Client: The target is a GIY-YIG domain-containing protein from Bacteroidota.

Target sequence: MTYHVYVLHSEKFDKIYVGMTSDLERRVFAHNNLPKGWTKSFRPWKLIFSETFEEKAEALRREKALKSHQGRDFIRNHILHR

Starting antibody Fv: VH: QVQLQESGPGLVKPSETLSLTCTVSGFPIDWNSLHWVRQAPGKGLEWLGVIGYDGRTRYNTPFTSRLTISVDTSKNQFSLKLSSVTAADTAVYYCARADHNAFDHWGQGTLVTVSS VL: EIVLTQSPDFQSVTPKEKVTITCRASQSVGSLLHWYQQKPDQSPKLLIKHVSESVSGIPSRFSGSGSGTDFTLTINSLEAEDAATYYCQQSHSLPFTFGQGTKLEIK

Computed backbone of the complex, before any changes:
């Protein structure tokens, strides 16, 4: 089973969302098109980063790291280049 | 700016260990993954493996028993060791950074020839 | 393992013409499909990521399209400097795999 940790950016609202899924295409589509919690208020979302993992535990650890303050700084400074 | 550069012996004898180093700069190595890719002369690109931001490794299936990828964060260096080499391992070896799930920066490549 | 098959293997093209290169995956890779250019004796260079996303420093004549299993790289008006081998690569599943390559020559 393959897992993906991903980062979405809402350019219009300058928001970042970090998630983990086994079906990246479906999940990104859902954030932009289907009933989703707070993320629907900040559409559209662009996929700006993703990583592929063979094990769920690895993906969950990466997701947690990217959701941290340091992870947010990494995303903004090195993925978004701000 | 991001830079990667491979170094190591260009000639390795059959049955010995191929050993390469990738020296990197311009990005936080403890937040990125690094990959090794090779290309036999006149052939296409072959993914060898990855070392993740946390030091964990994954290897392409044919190499699981022979390949070791490691990192020395204090030296900004990643290493590749491939044991028990044969002529089939003759190739240009690249290190590459994965960003946005794609290889956005590559080293210059180093040719390793396996010959007696 | 996901096999990527490119077409054509080789193409000789006149400058200023439109060039299309295809990549077919043996199973869906979603949008995790990327394109590289490699000139003789050089490292690969990323051209397009995530199917169609532009890369800084890459001429706008390069564009990508497709989804799922069928992908296309388009060079809208070929320049002489575009003579190279082009590869697709998927990052949907480990091991990562590349297409066999498409070599373009300029007449």
């Amino acid at each position: 089973m393959t897992y993906h940790v991903y980062v979405l950016h809402s350019e219009k609202f300058d928001k970042i969302y970090v998630g983990m899924t086994s079906d990246l295409e479906r999940r990104v589509f859902a954030h932009n098109n289907l009933p989703k919690g707070w993320t629907k208020s900040f559409r559209p979302w662009k996929l700006i980063f993703s990583e592929t993992f063979e094990e769920k535990a690895e993906a969950l650890r990466r997701e947690k790291a990217l959701k941290s303050h340091q992870g947010r700084d990494f995303i903004r400074n090195h993925i978004l280049h701000r | 700016q991001v830079q990667l550069q491979e170094s190591g012996p260009g000639l390795v004898k059959p049955s010995e260990t191929l050993s390469l180093t990738c020296t990197v700069s311009g990005f936080p190595i403890d937040w990125n993954s690094l990959h090794w890719v090779r290309q036999a002369p006149g052939k296409g690109l072959e993914w060898l493996g990855v070392i993740g931001y946390d030091g964990r490794t994954r290897y392409n299936t044919p190499f699981t028993s022979r390949l070791t990828i490691s990192v020395d964060t204090s030296k900004n260096q990643f290493s590749l060791k491939l044991s028990s080499v044969t002529a089939a391992d003759t190739a240009v070896y690249y290190c590459a950074r994965a960003d946005h799930n794609a290889f956005d920066h590559w080293g210059q490549g180093t040719l390793v020839t396996v010959s007696s | 393992e996901i096999v990527l098959t490119q077409s054509p293997d080789f193409q000789s093209v006149t400058p200023k013409e439109k060039v299309t290169i295809t990549c077919r995956a043996s199973q869906s890779v979603g949008s995790l499909l990327h394109w590289y250019q490699q000139k003789p004796d050089q490292s690969p260079k990323l051209l397009i990521k995530h199917v169609s996303e532009s890369v800084s420093g890459i001429p706008s004549r390069f564009s990508g399209s497709g989804s799922g299993t069928d992908f296309t790289l388009t060079i809208n008006s070929l320049e002489a400097e575009d003579a190279a081998t082009y590869y697709c690569q998927q990052s949907h599943s480990l091991p990562f795999t590349f297409g066999q390559g498409t070599k373009l020559e300029i007449k």

Consultant: The structures and effects I describe are a model's predictions rather than measurements, and real binding may differ.

Client: I number each chain sequentially, marking the antibody's heavy and light chains H: and L: and leaving target residues bare. What does H:R58G do in the first round?

Consultant: H:R58, in CDR-H2, forms salt bridges with E54, E55 and E58. The variant is a poorer predicted binder, so the starting design remains the parent sequence, the one we build on. Glycine makes no lasting contact, and new packing elsewhere apparently cannot replace a positive charge facing this acidic cluster.

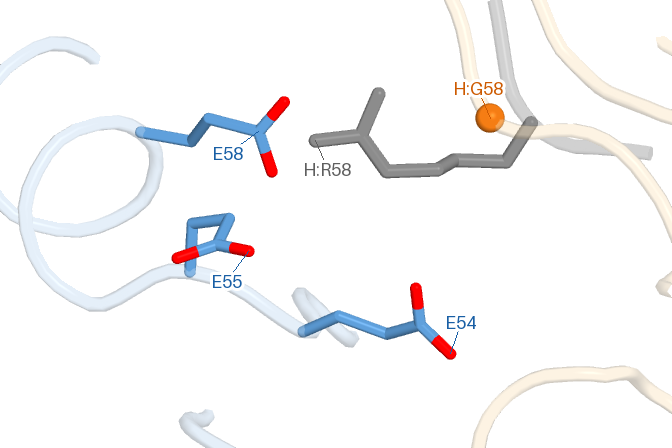
H:R58G beside E54, E55 and E58, with the old side chain gray, the new one orange and target residues blue. Here and below, any dashes link polar atoms that lie close in one sampled model; the text goes by what most predictions agree on, which may be fewer bonds.

Client: What about H:R56Y, in the same loop?

Consultant: H:R56 rests against E58, close to the like charge of R61. The mutation is expected to enhance affinity and enters the parent sequence. Tyrosine keeps the E58 contact, while H:D54 gains a salt bridge to R61, and H:Y53 reaches the R61 backbone and A65. Relief of charge repulsion may let the loop settle, outweighing contacts lost at L47 and I48.

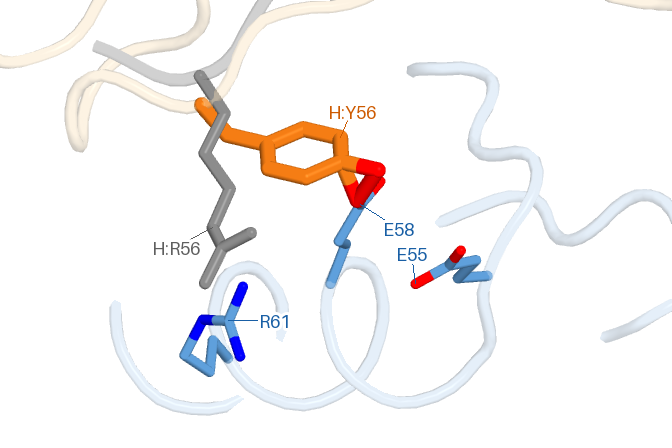
H:R56Y with target residues E55, E58 and R61.

Client: How does H:W31S fare?

Consultant: H:W31, in CDR-H1, lies against A65, L66, Q70, G71 and F74, and its backbone hydrogen-bonds to R62. With serine the design underperforms badly in silico, so tryptophan stays. The antibody can no longer be placed reliably on the target, probably because a small polar group cannot cover the helical surface that the indole does.

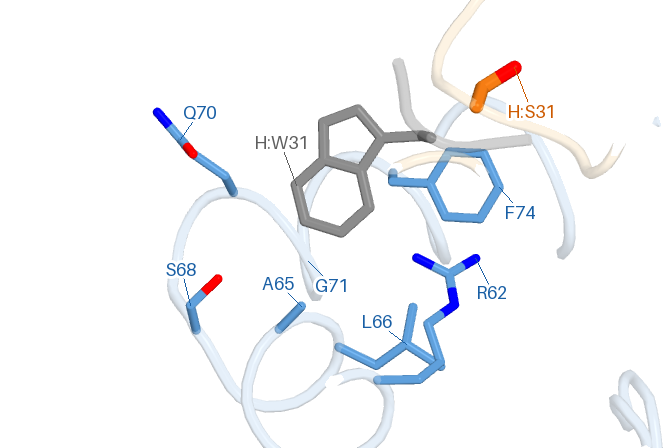
H:W31S amid R62, A65, L66, Q70, G71 and F74.

Client: And H:Y53E, back in CDR-H2?

Consultant: H:Y53 leans on R62 and A65 and hydrogen-bonds to the backbone of R61. Glutamate gives a far poorer predicted binder and is dropped. No dependable complex emerges to inspect. In this parent sequence, an acid near the two arginines seems unable to make up for the tyrosine's contacts.

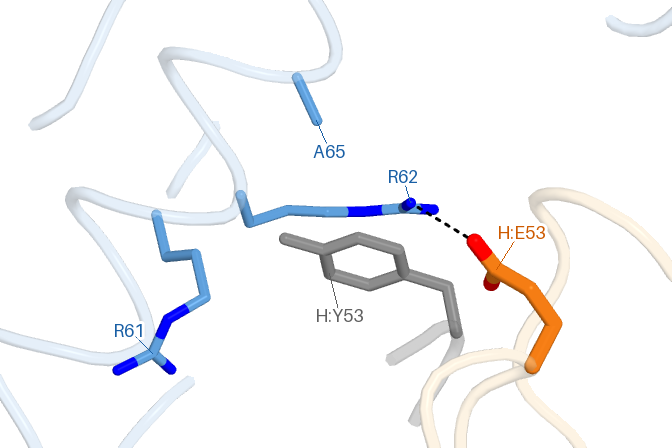
H:Y53E near R61, R62 and A65.

Client: What happens with H:W31V?

Consultant: This again replaces the tryptophan spanning the patch from A65 to F74. It is expected to reduce affinity sharply, and the parent sequence stands. The binding mode becomes uncertain. Valine is hydrophobic but short and branched, which suggests that the patch needs the ring's breadth as well as its nonpolar character.

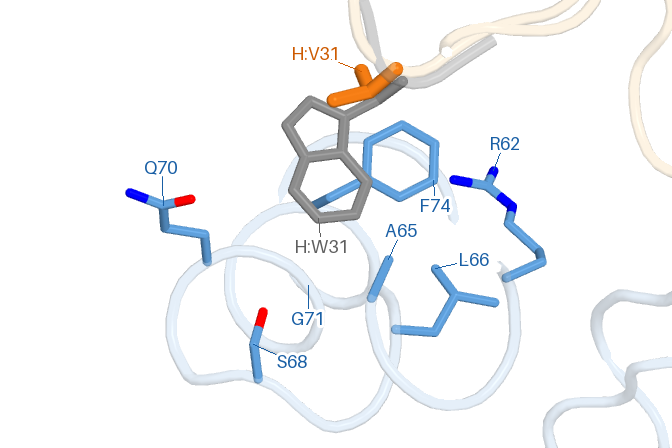
H:W31V with surrounding residues including A65, L66 and F74.

Client: Where does H:R58L leave us?

Consultant: It removes the arginine paired with E54, E55 and E58. The result is a much poorer predicted binder, which we set aside. The model finds no convincing arrangement for the pair. Since leucine supplies bulk without charge, this and the glycine result both point to the salt bridges as what matters.

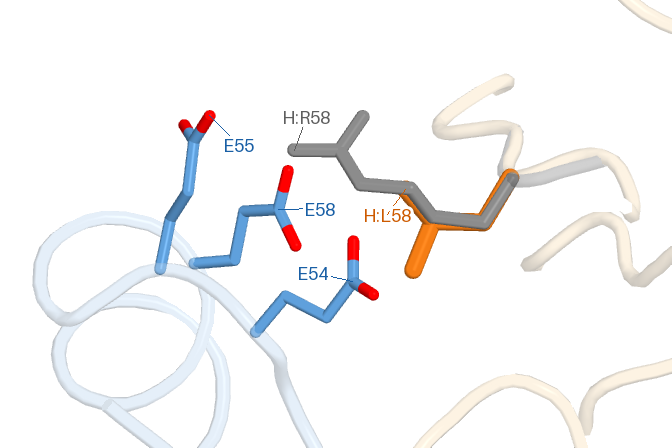
H:R58L laid onto the earlier design's pose, beside E54, E55 and E58.

Client: On the light chain, what does L:S93Y do?

Consultant: L:S93, in CDR-L3, only grazes T2 and T52. Predicted binding is about the same, and serine is retained. The tyrosine settles against T2 and L:H92 against the target's H4, but H:H100 loses contacts with S50 and L:F96 leaves T52. The gains and losses plausibly cancel.

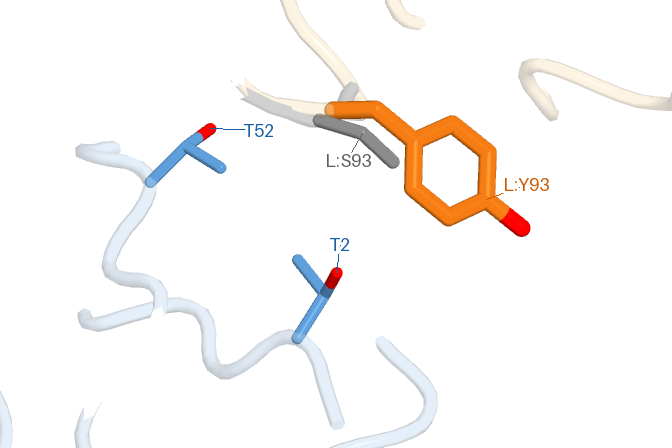
L:S93Y next to T2 and T52.

Client: How about H:H100F?

Consultant: H:H100, in CDR-H3, lies along the strand from L47 to S50 and hydrogen-bonds to both the side chain and backbone of S50. The variant performs on a par with the parent sequence in silico and is not adopted. Phenylalanine touches I48 and F49 without those hydrogen bonds, and H:R58 adds packing against E54. Either ring seems acceptable here, perhaps because nonpolar contact offsets the missing polar bonds.

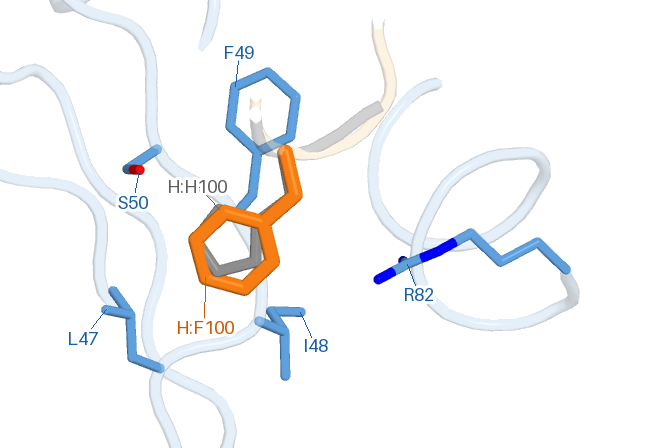
H:H100F with L47, I48, F49, S50 and R82.

Client: This round combines H:W31F+H:S33N+L:H92Y. What comes of it?

Consultant: H:W31 covers the helical patch, whereas H:S33 merely brushes E51, and L:H92 in CDR-L3 skims T2, H4 and T52. Together the mutations are expected to reduce affinity greatly, and none is kept. There is no trustworthy pose. Losing tryptophan is a reasonable suspect given the earlier rounds, but its effect cannot be separated from the other two.

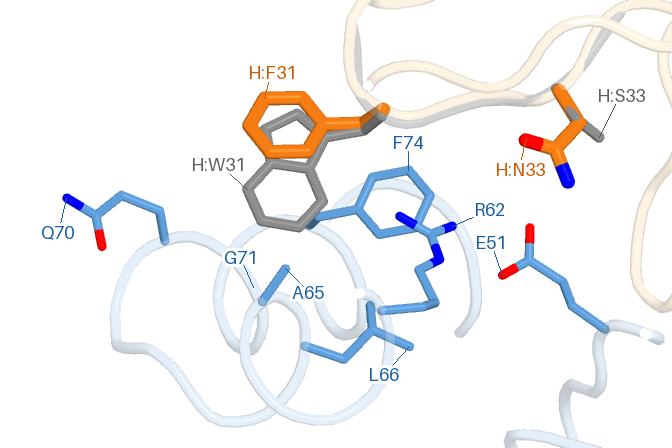
H:W31F+H:S33N laid onto the earlier design's pose, near E51, A65, L66 and F74.

Client: And H:N101S+L:G30K+L:L94E?

Consultant: H:N101, in CDR-H3, hydrogen-bonds to S50 and T52 and touches E51. L:G30 in CDR-L1 hardly reaches E25, and L:L94 in CDR-L3 sits against T52 and E54. This combination underperforms severely in silico and is discarded. Its placement on the target is unresolved. Serine may be too short for the hydrogen bonds, and glutamate may repel E54, though no single mutation can be blamed.

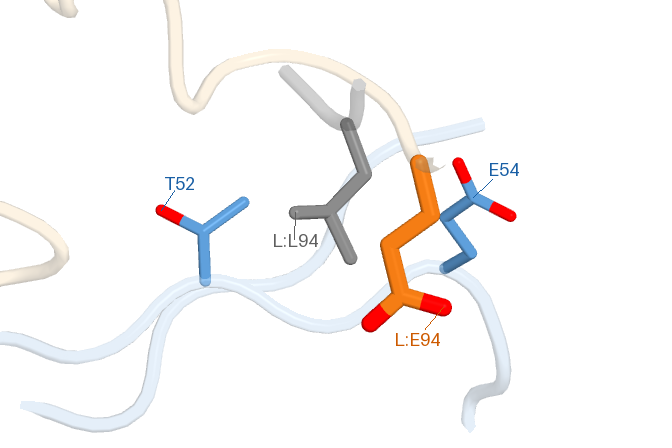
L:L94E beside T52 and E54.

Client: What is the prediction for H:R58M+L:H92I+L:F96W?

Consultant: H:R58 bridges to the acidic cluster, L:H92 lightly touches T2, H4 and T52, and L:F96 in CDR-L3 presses on T52. This is a far poorer predicted binder, so the parent sequence holds. No reliable structure shows the new contacts. Removing the arginine's charge fits the earlier losses, but either light-chain mutation could contribute.

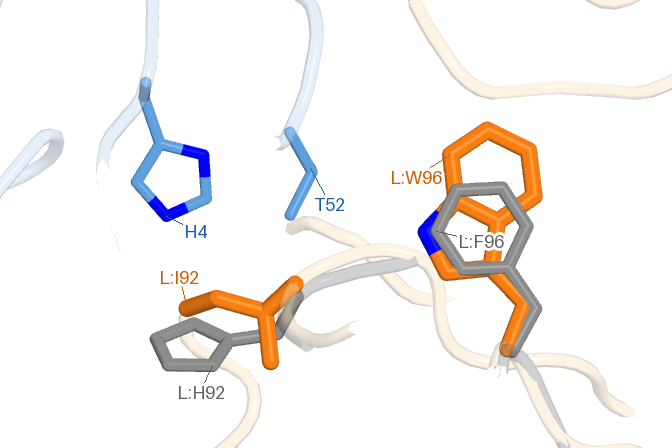
L:H92I+L:F96W laid onto the earlier design's pose, with target residues H4 and T52.

Client: What does L:F96E do by itself?

Consultant: It replaces the ring resting on T52. Affinity is expected to fall, so phenylalanine stays. Glutamate finds no steady partner, and H:N101 loses its contact with E51. A nonpolar face probably suits the threonine better than an acid does, especially on a stretch already rich in glutamates.

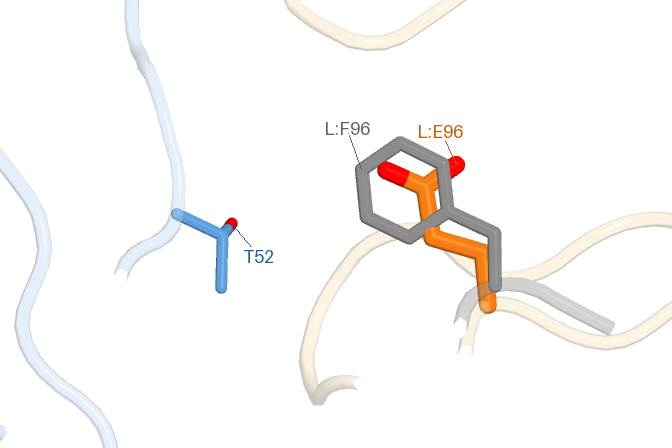
L:F96E next to T52.

Client: And H:W31E?

Consultant: The residue replaced is the tryptophan lying across A65, L66, Q70, G71 and F74. In silico the variant underperforms by a wide margin and is left behind. As with serine and valine, the complex is ill defined. A flexible, charged side chain is likely a poor substitute for a broad ring on this mostly nonpolar patch.

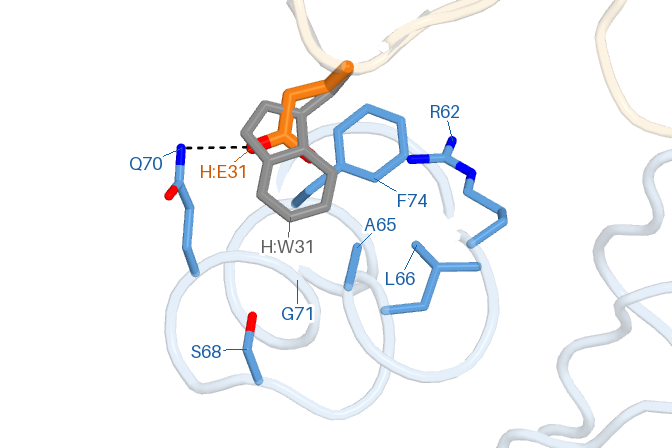
H:W31E among R62, A65, L66, Q70, G71 and F74.

Client: How does H:Y56R+H:D99F+L:V55L compare?

Consultant: H:Y56 touches E58, H:D99 in CDR-H3 forms a salt bridge with R82, and L:V55 in CDR-L2 has no regular target contact. The combination is a better predicted binder and becomes the parent sequence.

H:F99 now nestles against F49 and I79, and H:N101 gains a backbone-to-backbone hydrogen bond with S50. H:R56, the starting residue restored, lies against the like-charged R61, and the H:D54 salt bridge disappears. L:L55 stays off the target. The new hydrophobic packing is the most plausible benefit, since arginine earlier trailed tyrosine at H:56, but no variant isolates it.

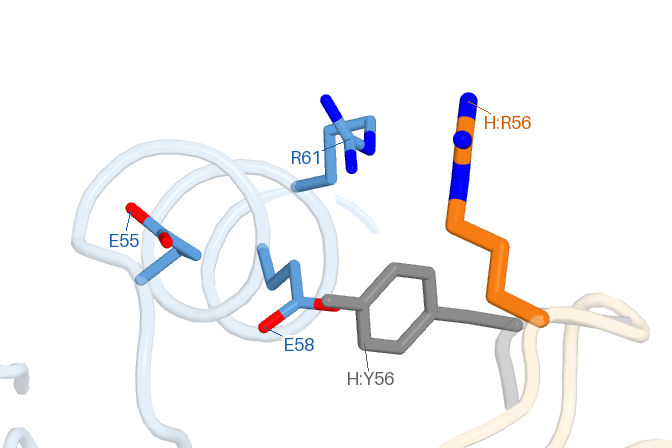
H:Y56R with E55, E58 and R61.

Client: On that background, what does H:Y53D do?

Consultant: H:Y53 now hydrogen-bonds to the backbones of R61 and R62 and lies against R62 and A65. Expected affinity is essentially unchanged, and tyrosine is retained. Aspartate forms salt bridges with both arginines and still touches R62. H:D54 regains its bridge to R61, while H:R56 shifts its packing from R61 to E58.

Charge pairing seems to compensate for the ring here. Glutamate fared very differently, but both side-chain length and parent sequence differ, so the cause of the contrast is open.

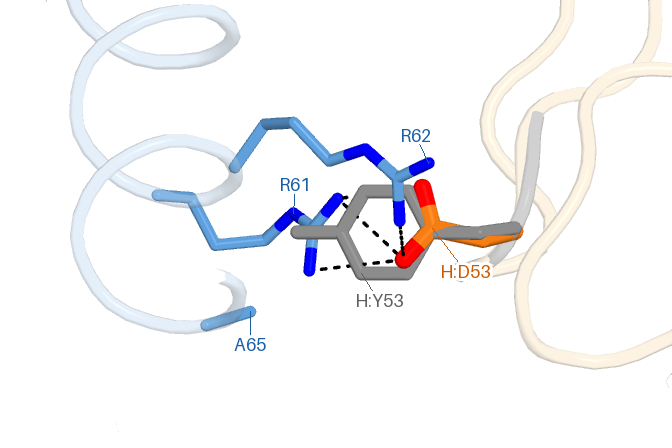
H:Y53D near R61, R62 and A65.

Client: What about L:F96N?

Consultant: L:F96 still rests on T52. Asparagine is expected to reduce affinity substantially and is not carried forward. It makes no stable contact. Hydrogen bonds appear from H:N101 to the T52 backbone and from the L:L94 backbone to E54, but H:Y53 loses A65, H:H100 loses I48, and H:N101 loses its backbone pairing with S50. With both polar replacements faring poorly, the ring may help position the neighboring loops.

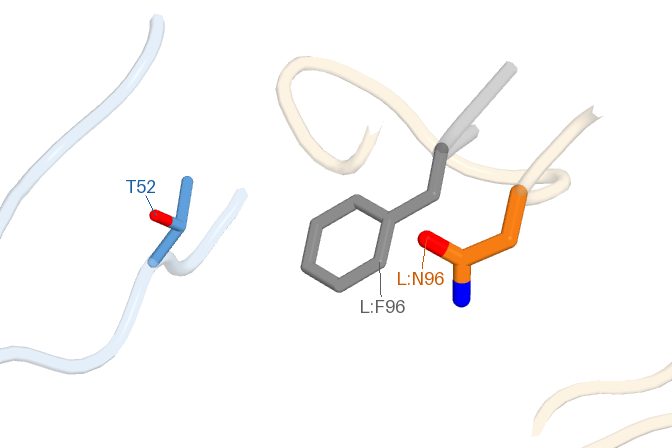
L:F96N beside T52.

Client: How does H:N101L turn out?

Consultant: H:N101 pairs its backbone with that of S50, makes further hydrogen bonds to S50 and T52, and contacts E51. Leucine makes a much poorer predicted binder, so asparagine remains. The new side chain lies against S50 and E51, but the hydrogen bonds are gone. This strand apparently needs polar partners, which a hydrocarbon of similar size cannot supply.

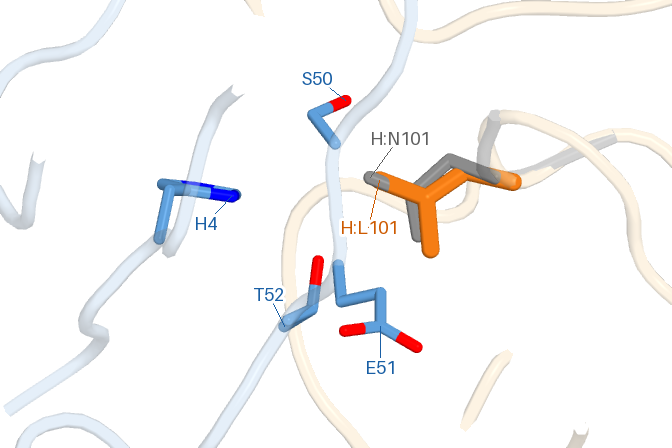
H:N101L with target residues H4, S50, E51 and T52.

Client: And H:G52Y?

Consultant: H:G52, in CDR-H2, has no side chain and no persistent contact with the target. The variant outperforms the parent sequence in silico and takes its place. Tyrosine hydrogen-bonds to the backbone of the target's T52 and lies against F53, while H:F99 gains contact with R82. It likely fills unused space, offering both a ring for packing and a hydroxyl for the strand's backbone.

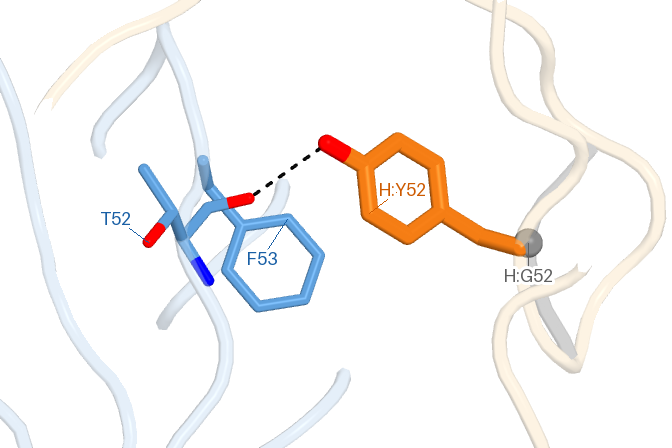
H:G52Y next to the target's T52 and F53.

Client: Which design is best overall?

Consultant: The one from that round, a far better predicted binder than the start. It carries H:G52Y+H:D99F+L:V55L, with H:56 back at its original arginine.

Final sequence: VH: QVQLQESGPGLVKPSETLSLTCTVSGFPIDWNSLHWVRQAPGKGLEWLGVIYYDGRTRYNTPFTSRLTISVDTSKNQFSLKLSSVTAADTAVYYCARAFHNAFDHWGQGTLVTVSS VL: EIVLTQSPDFQSVTPKEKVTITCRASQSVGSLLHWYQQKPDQSPKLLIKHVSESLSGIPSRFSGSGSGTDFTLTINSLEAEDAATYYCQQSHSLPFTFGQGTKLEIK

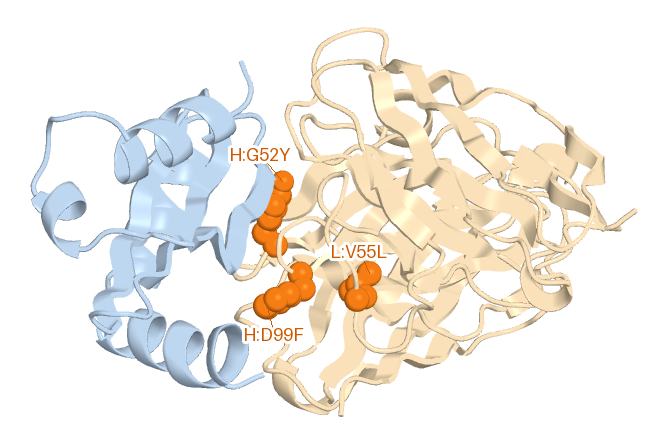
The whole final complex, with the target pale blue, the binder pale orange and side chains that differ from the start as orange spheres.

Client: So what does this target want from a binder?

Consultant: The predictions favor tryptophan at H:31 for the helical patch from A65 to F74, and arginine at H:58 facing E54 and E58. Along the strand, they favor asparagine at H:101 to hydrogen-bond with S50 and T52, and phenylalanine at L:96 against T52. Tyrosine at H:52 extends that coverage to F53. Phenylalanine at H:99 appears to suit F49 and I79, though it arrives with other mutations.

There is more freedom at H:100, where histidine and phenylalanine perform alike, and at L:93, which accepts serine or tyrosine. H:53 takes tyrosine or, in the background tried, aspartate. At H:56 the only isolated comparison favors tyrosine over arginine beside R61, although the final design has arginine.

The predictions argue against shrinking H:W31, removing the charge at H:58, putting polar residues at L:96, trading the hydrogen bonds of H:N101 for hydrophobic bulk, or assuming that any acid will do at H:53 because arginines are nearby.